Redesigning a minibinder against a Bacillaceae thioredoxin

The target was a thiol-disulfide isomerase/thioredoxin from Bacillaceae, and the binder was a 78-residue helical protein. All effects described here were computed from the interfaces of predicted structures, and none was measured.

Target sequence: MELKKVTLEEAKEGIEQKRLYFLYLYGTNCSVCHALLPQVEDVLKDFPQITREKLNVHEIPEAAGAFSVFTIPVLLLYVNGKESIREARFVNIESFRSSLNRIVTLLD

Starting binder: NPDNYSDEQYIEIYIFYLKARKAVKEAGSKAIDELEASGASSKKILKVYNFYQKKLNKVFKFYSKYQDKIEKVLAKLQ

Modelled complex:
């Protein structure tokens, strides 16, 4: 399941309109981003209710300021427009899965 | 036996986990930044990334033994 690449405006719309919205912030020629993304996609397969998108902060530099991005990749989950998960660069995949399970369980 | 710790002891374990997690992430990020600045290959960057990721996974494995109890203690503080 591949993440859709979006603009800053599309990401802001997703945050405002979706109950559960995941954003992967990455950059061009980022070896870590490339290696981590398949693992994130694999986790998200178990959560079809979460809208998942990605945004290239090298192509859209203003997004780094908008999302307080200091290093990449960054994983963001928004719940009803509020940032609920933020992980940067080094991500324990099992911890990320556990956090998603907890949030989804609490909403349903 | 982790089931017999006081609430204060669970908070101490949580603080230890947060500090260890931060230290591993900071050391790893510094190492990756230096490799990128020096023009290191993707292969070398990922080797170092995976080394620190394994350390982070060990820190989390330790924490996970206490996670349910810690989360209950933290909920009381809210």
């Amino acid at each position: 399941m591949e993440l859709k690449k979006v603009t800053l405006e599309e990401a802001k719309e997703g945050i405002e309109q979706k109950r559960l919205y995941f954003l992967y912030l990455y950059g061009t020629n980022c070896s870590v981003c490339h290696a981590l993304l398949p693992q994130v996609e694999d986790v998200l397969k178990d959560f079809p209710q979460i809208t998942r998108e990605k945004l290239n902060v090298h192509e859209i530099p203003e997004a780094a300021g908008a999302f307080s991005v200091f290093t990449i990749p960054v994983l963001l989950l928004y719940v009803n427009g509020k940032e609920s998960i933020r992980e940067a660069r080094f991500v324990n995949i099992e911890s990320f899965r556990s956090s998603l399970n907890r949030i989804v369980t609490l909403l349903d | 036996n982790p089931d017999n710790y006081s609430d204060e002891q669970y908070i101490e374990i949580y603080i230890f986990y947060l500090k260890a997690r931060k230290a591993v992430k900071e050391a790893g990020s510094k190492a990756i930044d230096e490799l990128e600045a020096s023009g290191a290959s993707s292969k070398k960057i990922l080797k170092v990334y995976n080394f620190y990721q394994k350390k982070l996974n060990k820190v989390f494995k330790f924490y996970s033994k206490y996670q349910d109890k810690i989360e209950k203690v933290l909920a009381k503080l809210q």

The site centred on a target loop running from Arg89 through Phe90 and Val91 to Asn92, flanked by helical patches around Val32 and from Glu94 to Arg102. The binder's first helix met the loop largely through charged side chains, while its second helix spanned the loop and both patches.

Round 1 changed binder Ser29 to Asp and Ile70 to Val, and predicted binding rose over the start. On the first helix, Asp29 kept the backbone hydrogen bond to target Arg89 and added a salt bridge, though binder Lys25 lost its bridge to Glu87. Position 70 made no lasting contact, so the new charge pair was the likelier cause. Both substitutions entered the running best.

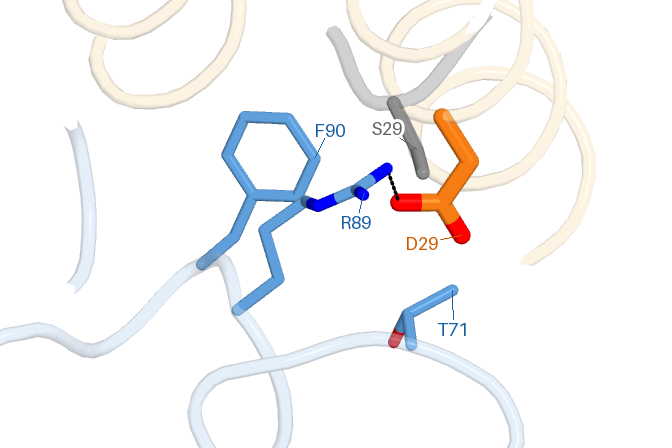
Binder Ser29 to Asp, with the old side chain gray, the new one orange, and target Thr71, Arg89 and Phe90 blue. Throughout, dashed lines are the polar contacts of just the one model drawn; the discussion ignores those that don't recur across predictions.

Round 2 combined Asp29 to Glu, Tyr49 to Leu, Leu56 to Tyr and Asn57 to Ser, and modelled affinity was far below the running best. The longer Glu29 touched target Arg89 without a salt bridge. On the second helix, Leu49 reached only target Phe90, giving up tyrosine's contact with Val32 and hydrogen bonds to the loop backbone. Either loss could have mattered.

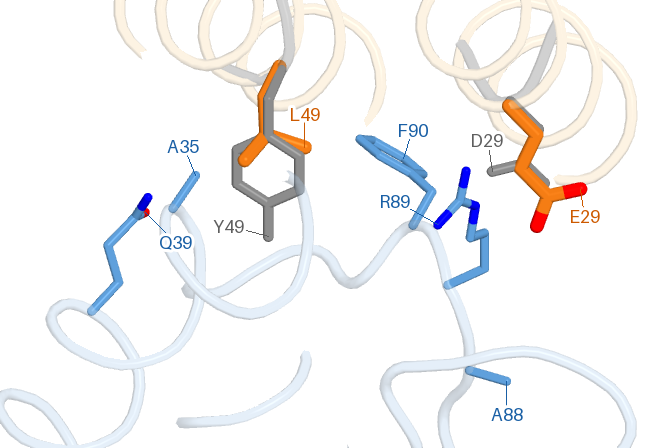
Tyr49 to Leu and Asp29 to Glu near target Arg89 and Phe90, with the old binder overlaid on the new pose.

When round 3 introduced Asp29 to Tyr and Asn57 to Tyr, the predicted complex was much weaker. Bulky rings replaced the small polar partners of target Arg89 and Asn92. The variant could not be placed reliably, leaving no new contacts to explain the result.

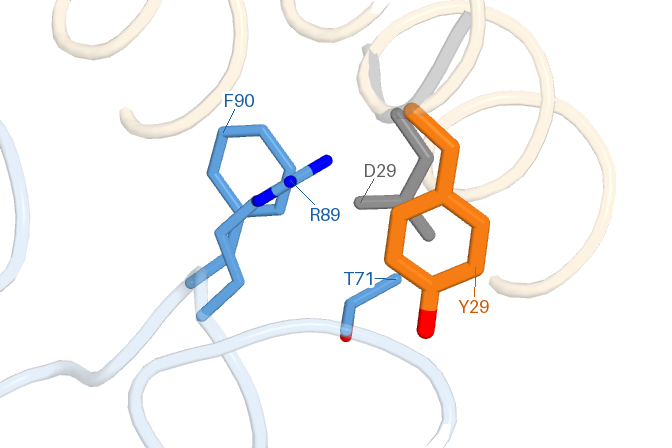
Asp29 to Tyr near target Arg89 and Phe90, overlaid on the earlier design's pose.

In round 4, Asp33 to Ala and Ser42 to Asn made the modelled binder far less sticky. Alanine erased a salt bridge to target Arg89, which also lost some contact with binder Asp29 and Ile32. Asn42 rested against target Ser31 without serine's hydrogen bond, so both helices had surrendered polar interactions.

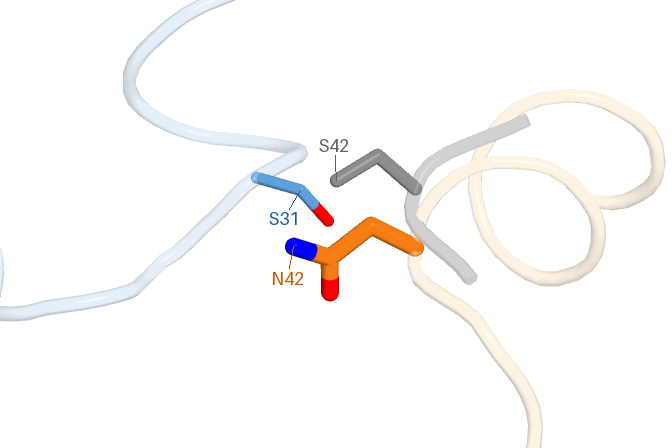
Ser42 to Asn beside target Ser31.

Round 5 changed Asp29 to Leu, Gln53 to Gly, Leu56 to Gln and Asn57 to Arg, and predicted binding fell steeply. All the original residues had touched the target loop, and glycine tends to destabilize helices. With no dependable structure for this complex, the cause stayed uncertain.

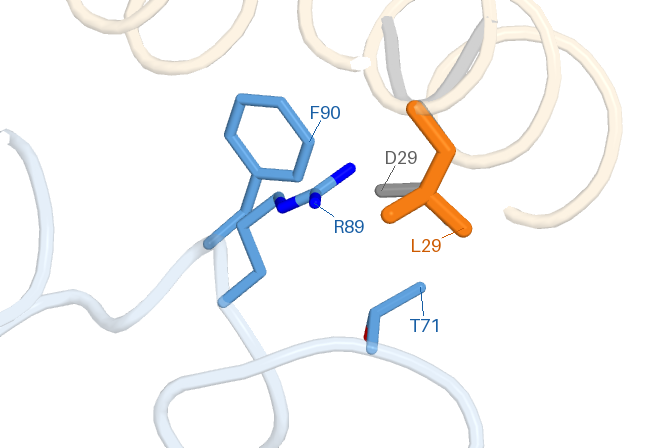
Asp29 to Leu near target Arg89 and Phe90, superimposed on the earlier design's pose.

For round 6, Ile32 to Asn with Ile45 to His, computed binding strength was far lower than for the running best. Asn32 gained a hydrogen bond to target Arg89, but binder Asp29 and Asp33 lost their salt bridges to it, suggesting that isoleucine had helped position the arginine. His45 only grazed the area around target Ser31, where Ile45 had nestled.

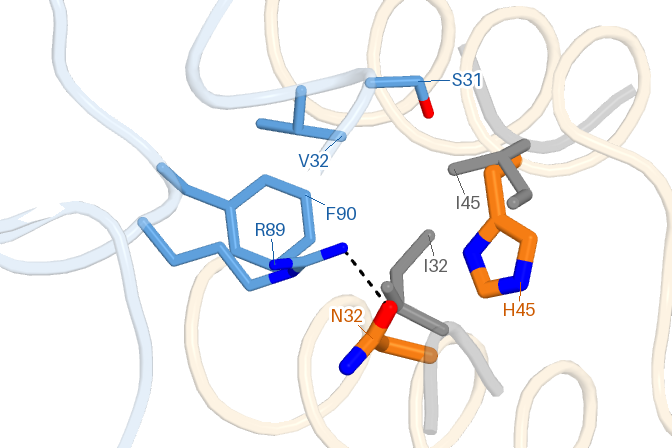
Ile32 to Asn and Ile45 to His with target Ser31, Val32, Arg89 and Phe90.

With Ile45 to Asn and Leu46 to Ser in round 7, the modelled complex was much looser. Asn45 formed a hydrogen bond to target Ser31 as binder Ser42 lost its own, and little Ser46 gave up most of leucine's contact with target Val32 and Ala35. Those nonpolar residues probably needed a hydrophobic cover.

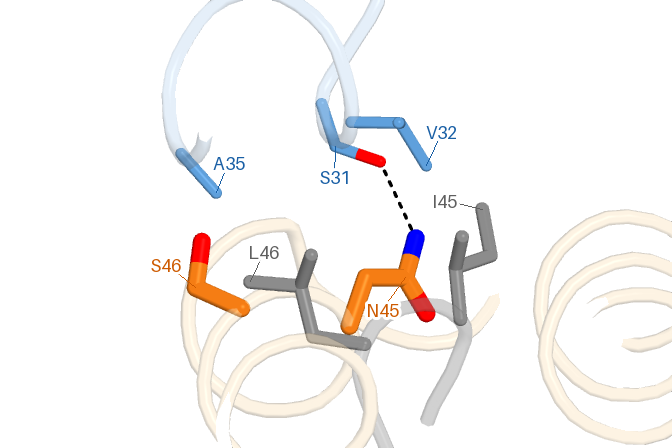
Leu46 to Ser and Ile45 to Asn facing target Ser31, Val32 and Ala35.

In round 8, Tyr49 to Trp rendered the binder stickier in the prediction. The larger ring kept contact with target Val32 and Phe90 and a hydrogen bond to the Arg89 backbone, while extending to Ala35 and Leu36. Covering more hydrophobic surface apparently outweighed a lost hydrogen bond to the Val91 backbone. Trp49 joined the running best.

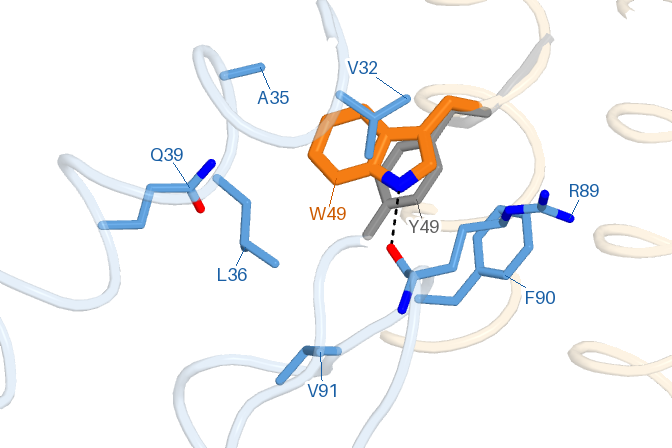
Tyr49 to Trp among target Val32, Ala35, Leu36, Arg89 and Phe90.

Round 9 paired Trp49 to Tyr with Glu71 to Gln, and predicted binding went down. Tyrosine withdrew from target Ala35 and Leu36, consistent with the preceding round. Neutral Gln71 still touched target Arg102 but lost the salt bridge, which may have added to the cost.

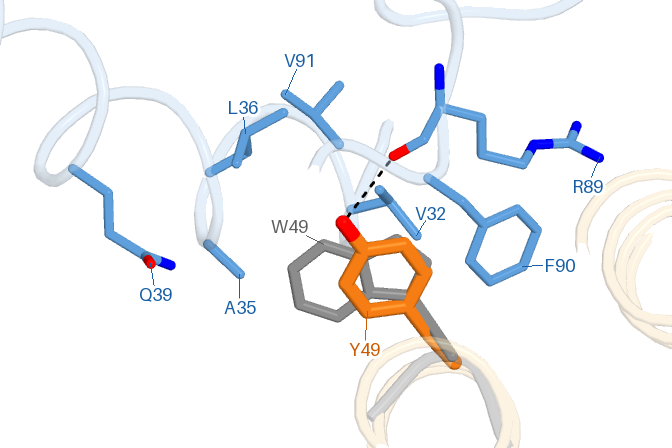
Trp49 to Tyr among target Val32, Ala35, Leu36, Arg89 and Phe90.

The round 10 variant, Ser42 to Tyr with Trp49 to Ile, had far lower expected affinity than the running best. Tyr42 gained a hydrogen bond to the backbone of target Ala35. Ile49, however, fell short of target Leu36 and lost the hydrogen bond to the Arg89 backbone, suggesting that tryptophan's size and ring NH were both useful.

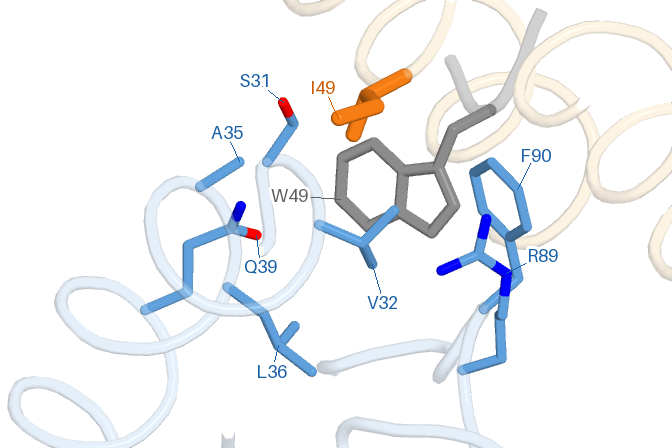
Trp49 to Ile with target Val32, Ala35, Leu36, Arg89 and Phe90.

When round 11 brought in Phe60 to Tyr, Gln67 to Glu, Glu71 to Gln and Lys72 to Glu, the predicted complex was tighter. The salt bridge to target Arg102 moved one helical turn, from position 71 to Glu67, which also retained a hydrogen bond to target Ser98. Tyr60 lay against target Asn92, Glu94 and Ser95 as phenylalanine had, and position 72 stayed out of regular contact. A better-placed negative charge was plausible, but no substitution was isolated. All four were carried forward.

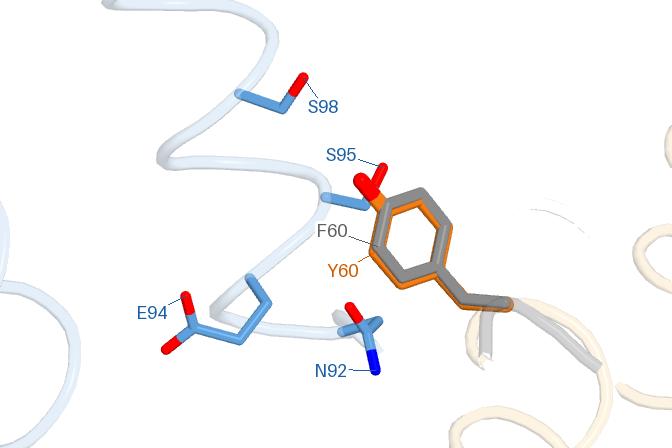
Phe60 to Tyr beside target Asn92, Glu94, Ser95 and Ser98.

In round 12, Tyr60 to Leu loosened the binder's computed grip. Leucine still met target Asn92 but missed Glu94 and Ser95, and farther away binder Lys25 let go of target Glu87 and Phe90. A broad aromatic ring seemed better suited to covering the start of this target helix.

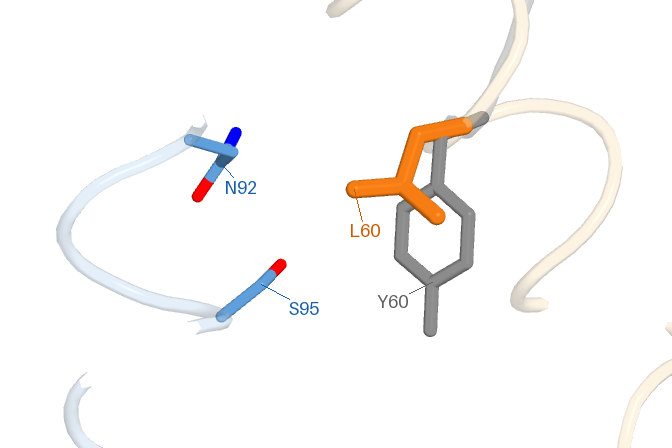
Tyr60 to Leu near target Asn92 and Ser95, with the old binder overlaid on the new pose.

Round 13 changed Gly28 to Glu, Tyr52 to Ile, Leu56 to Gly and Glu67 to Pro, and predicted binding dropped sharply. No trustworthy bound arrangement emerged. Stripping away packing around target Phe90 could have contributed, as could putting glycine and proline into the binder's second helix.

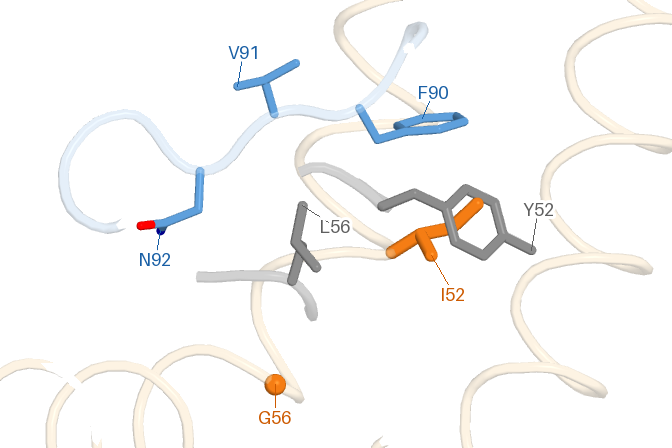
Leu56 to Gly and Tyr52 to Ile near target Phe90, Val91 and Asn92, overlaid on the earlier design's pose.

Round 14 combined Asp29 to Gly, Leu46 to Val, Leu56 to His and Gln71 to Asn, and modelled affinity was lower than for the running best. His56 preserved leucine's loop contacts, and Val46 traded target Val32 for Ala35. More telling, perhaps, target Arg89 lost its salt bridges to binder positions 29 and 36, and the shorter Asn71 scarcely reached target Arg102.

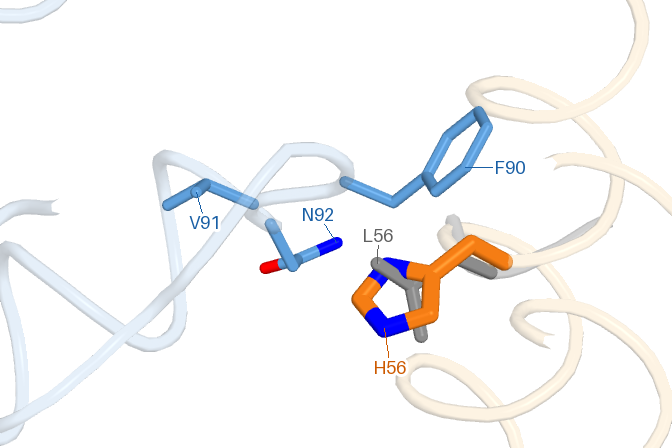
Leu56 to His against target Phe90, Val91 and Asn92.

With Asp33 to Gly and Gln71 to Arg in round 15, the computed complex was far weaker. Glycine removed a salt bridge to target Arg89, echoing round 4. Arg71 put a positive charge beside target Arg102 where glutamine had been neutral, so lost attraction and new repulsion may both have counted.

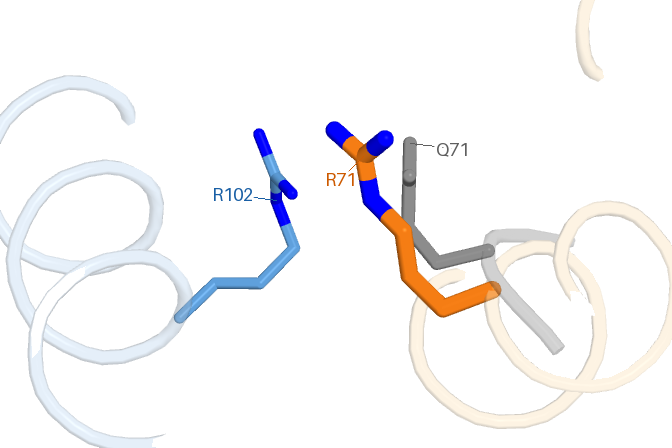
Gln71 to Arg next to target Arg102.

In round 16, Tyr17 to Arg left the modelled binder less sticky. This first-helix tyrosine had only brushed target Ser95, and arginine found no stable partner. The effect may have been indirect, since binder Tyr60 lost contact with target Glu94 and binder Glu67 lost its hydrogen bond to target Ser98.

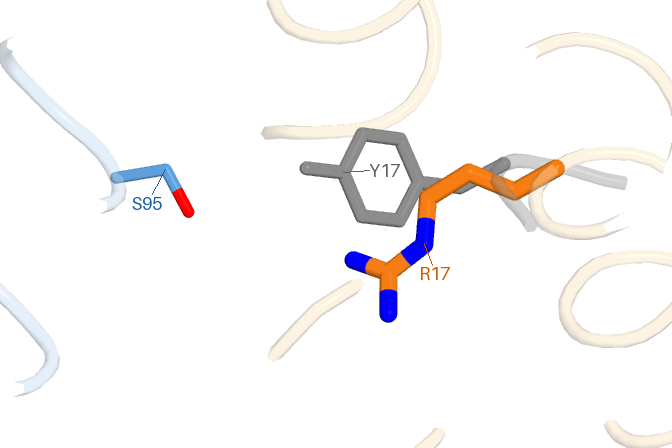
Tyr17 to Arg near target Ser95.

Round 17 changed Tyr52 to Met, and predicted binding stayed about level. Methionine leaned on target Phe90 as tyrosine had, suggesting that nonpolar bulk was sufficient here. The running best kept Tyr52.

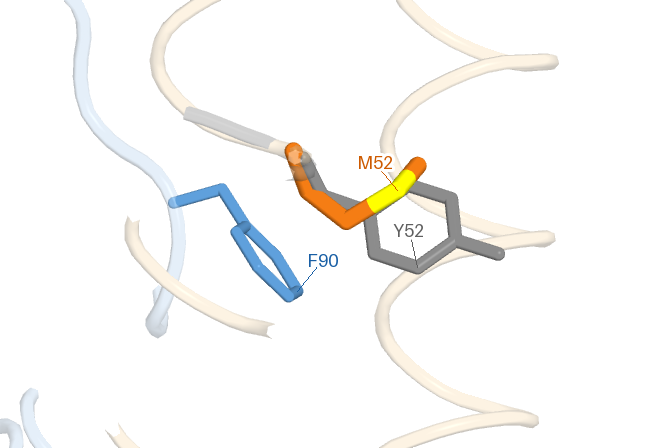
Tyr52 to Met against target Phe90.

The best design overall came from round 11 and was predicted to bind far better than the start, with a confidently modelled interface. It carried Ser29 to Asp, Tyr49 to Trp, Phe60 to Tyr, Gln67 to Glu, Ile70 to Val, Glu71 to Gln and Lys72 to Glu.

Final binder: NPDNYSDEQYIEIYIFYLKARKAVKEAGDKAIDELEASGASSKKILKVWNFYQKKLNKVYKFYSKYEDKVQEVLAKLQ

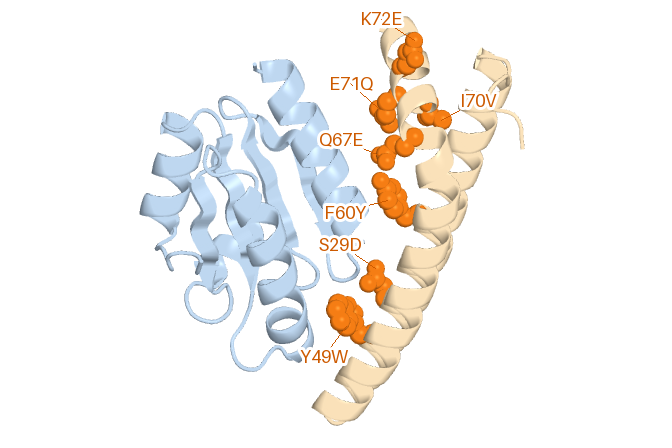
The whole final complex, with the target pale blue, the binder pale orange and the side chains that differ from the start as orange spheres.

The predictions favored a binder with a hydrophobic centre and acidic partners for the target's arginines. Target Arg89 was best served by binder Asp29, Asp33 and Glu36, with nonpolar Ile32 alongside, and target Arg102 by Glu67 with neutral Gln71 nearby. The clearest single gain was binder Trp49, spanning target Val32, Ala35, Leu36 and Phe90. Around it, the favored binder had hydrophobic residues at 45, 46 and 56, tyrosine or methionine at 52, and an aromatic ring at 60. It also retained Lys25, Gln53 and Asn57 for hydrogen bonds to the loop, though none was tested alone.

The predictions disfavored smaller aliphatic residues at binder positions 49 and 60, and arginine at 17. Judging from combined substitutions, they also argued against removing acids around target Arg89, placing positive charge near target Arg102, making the binder's hydrophobic contacts polar, and introducing glycine or proline into its helices.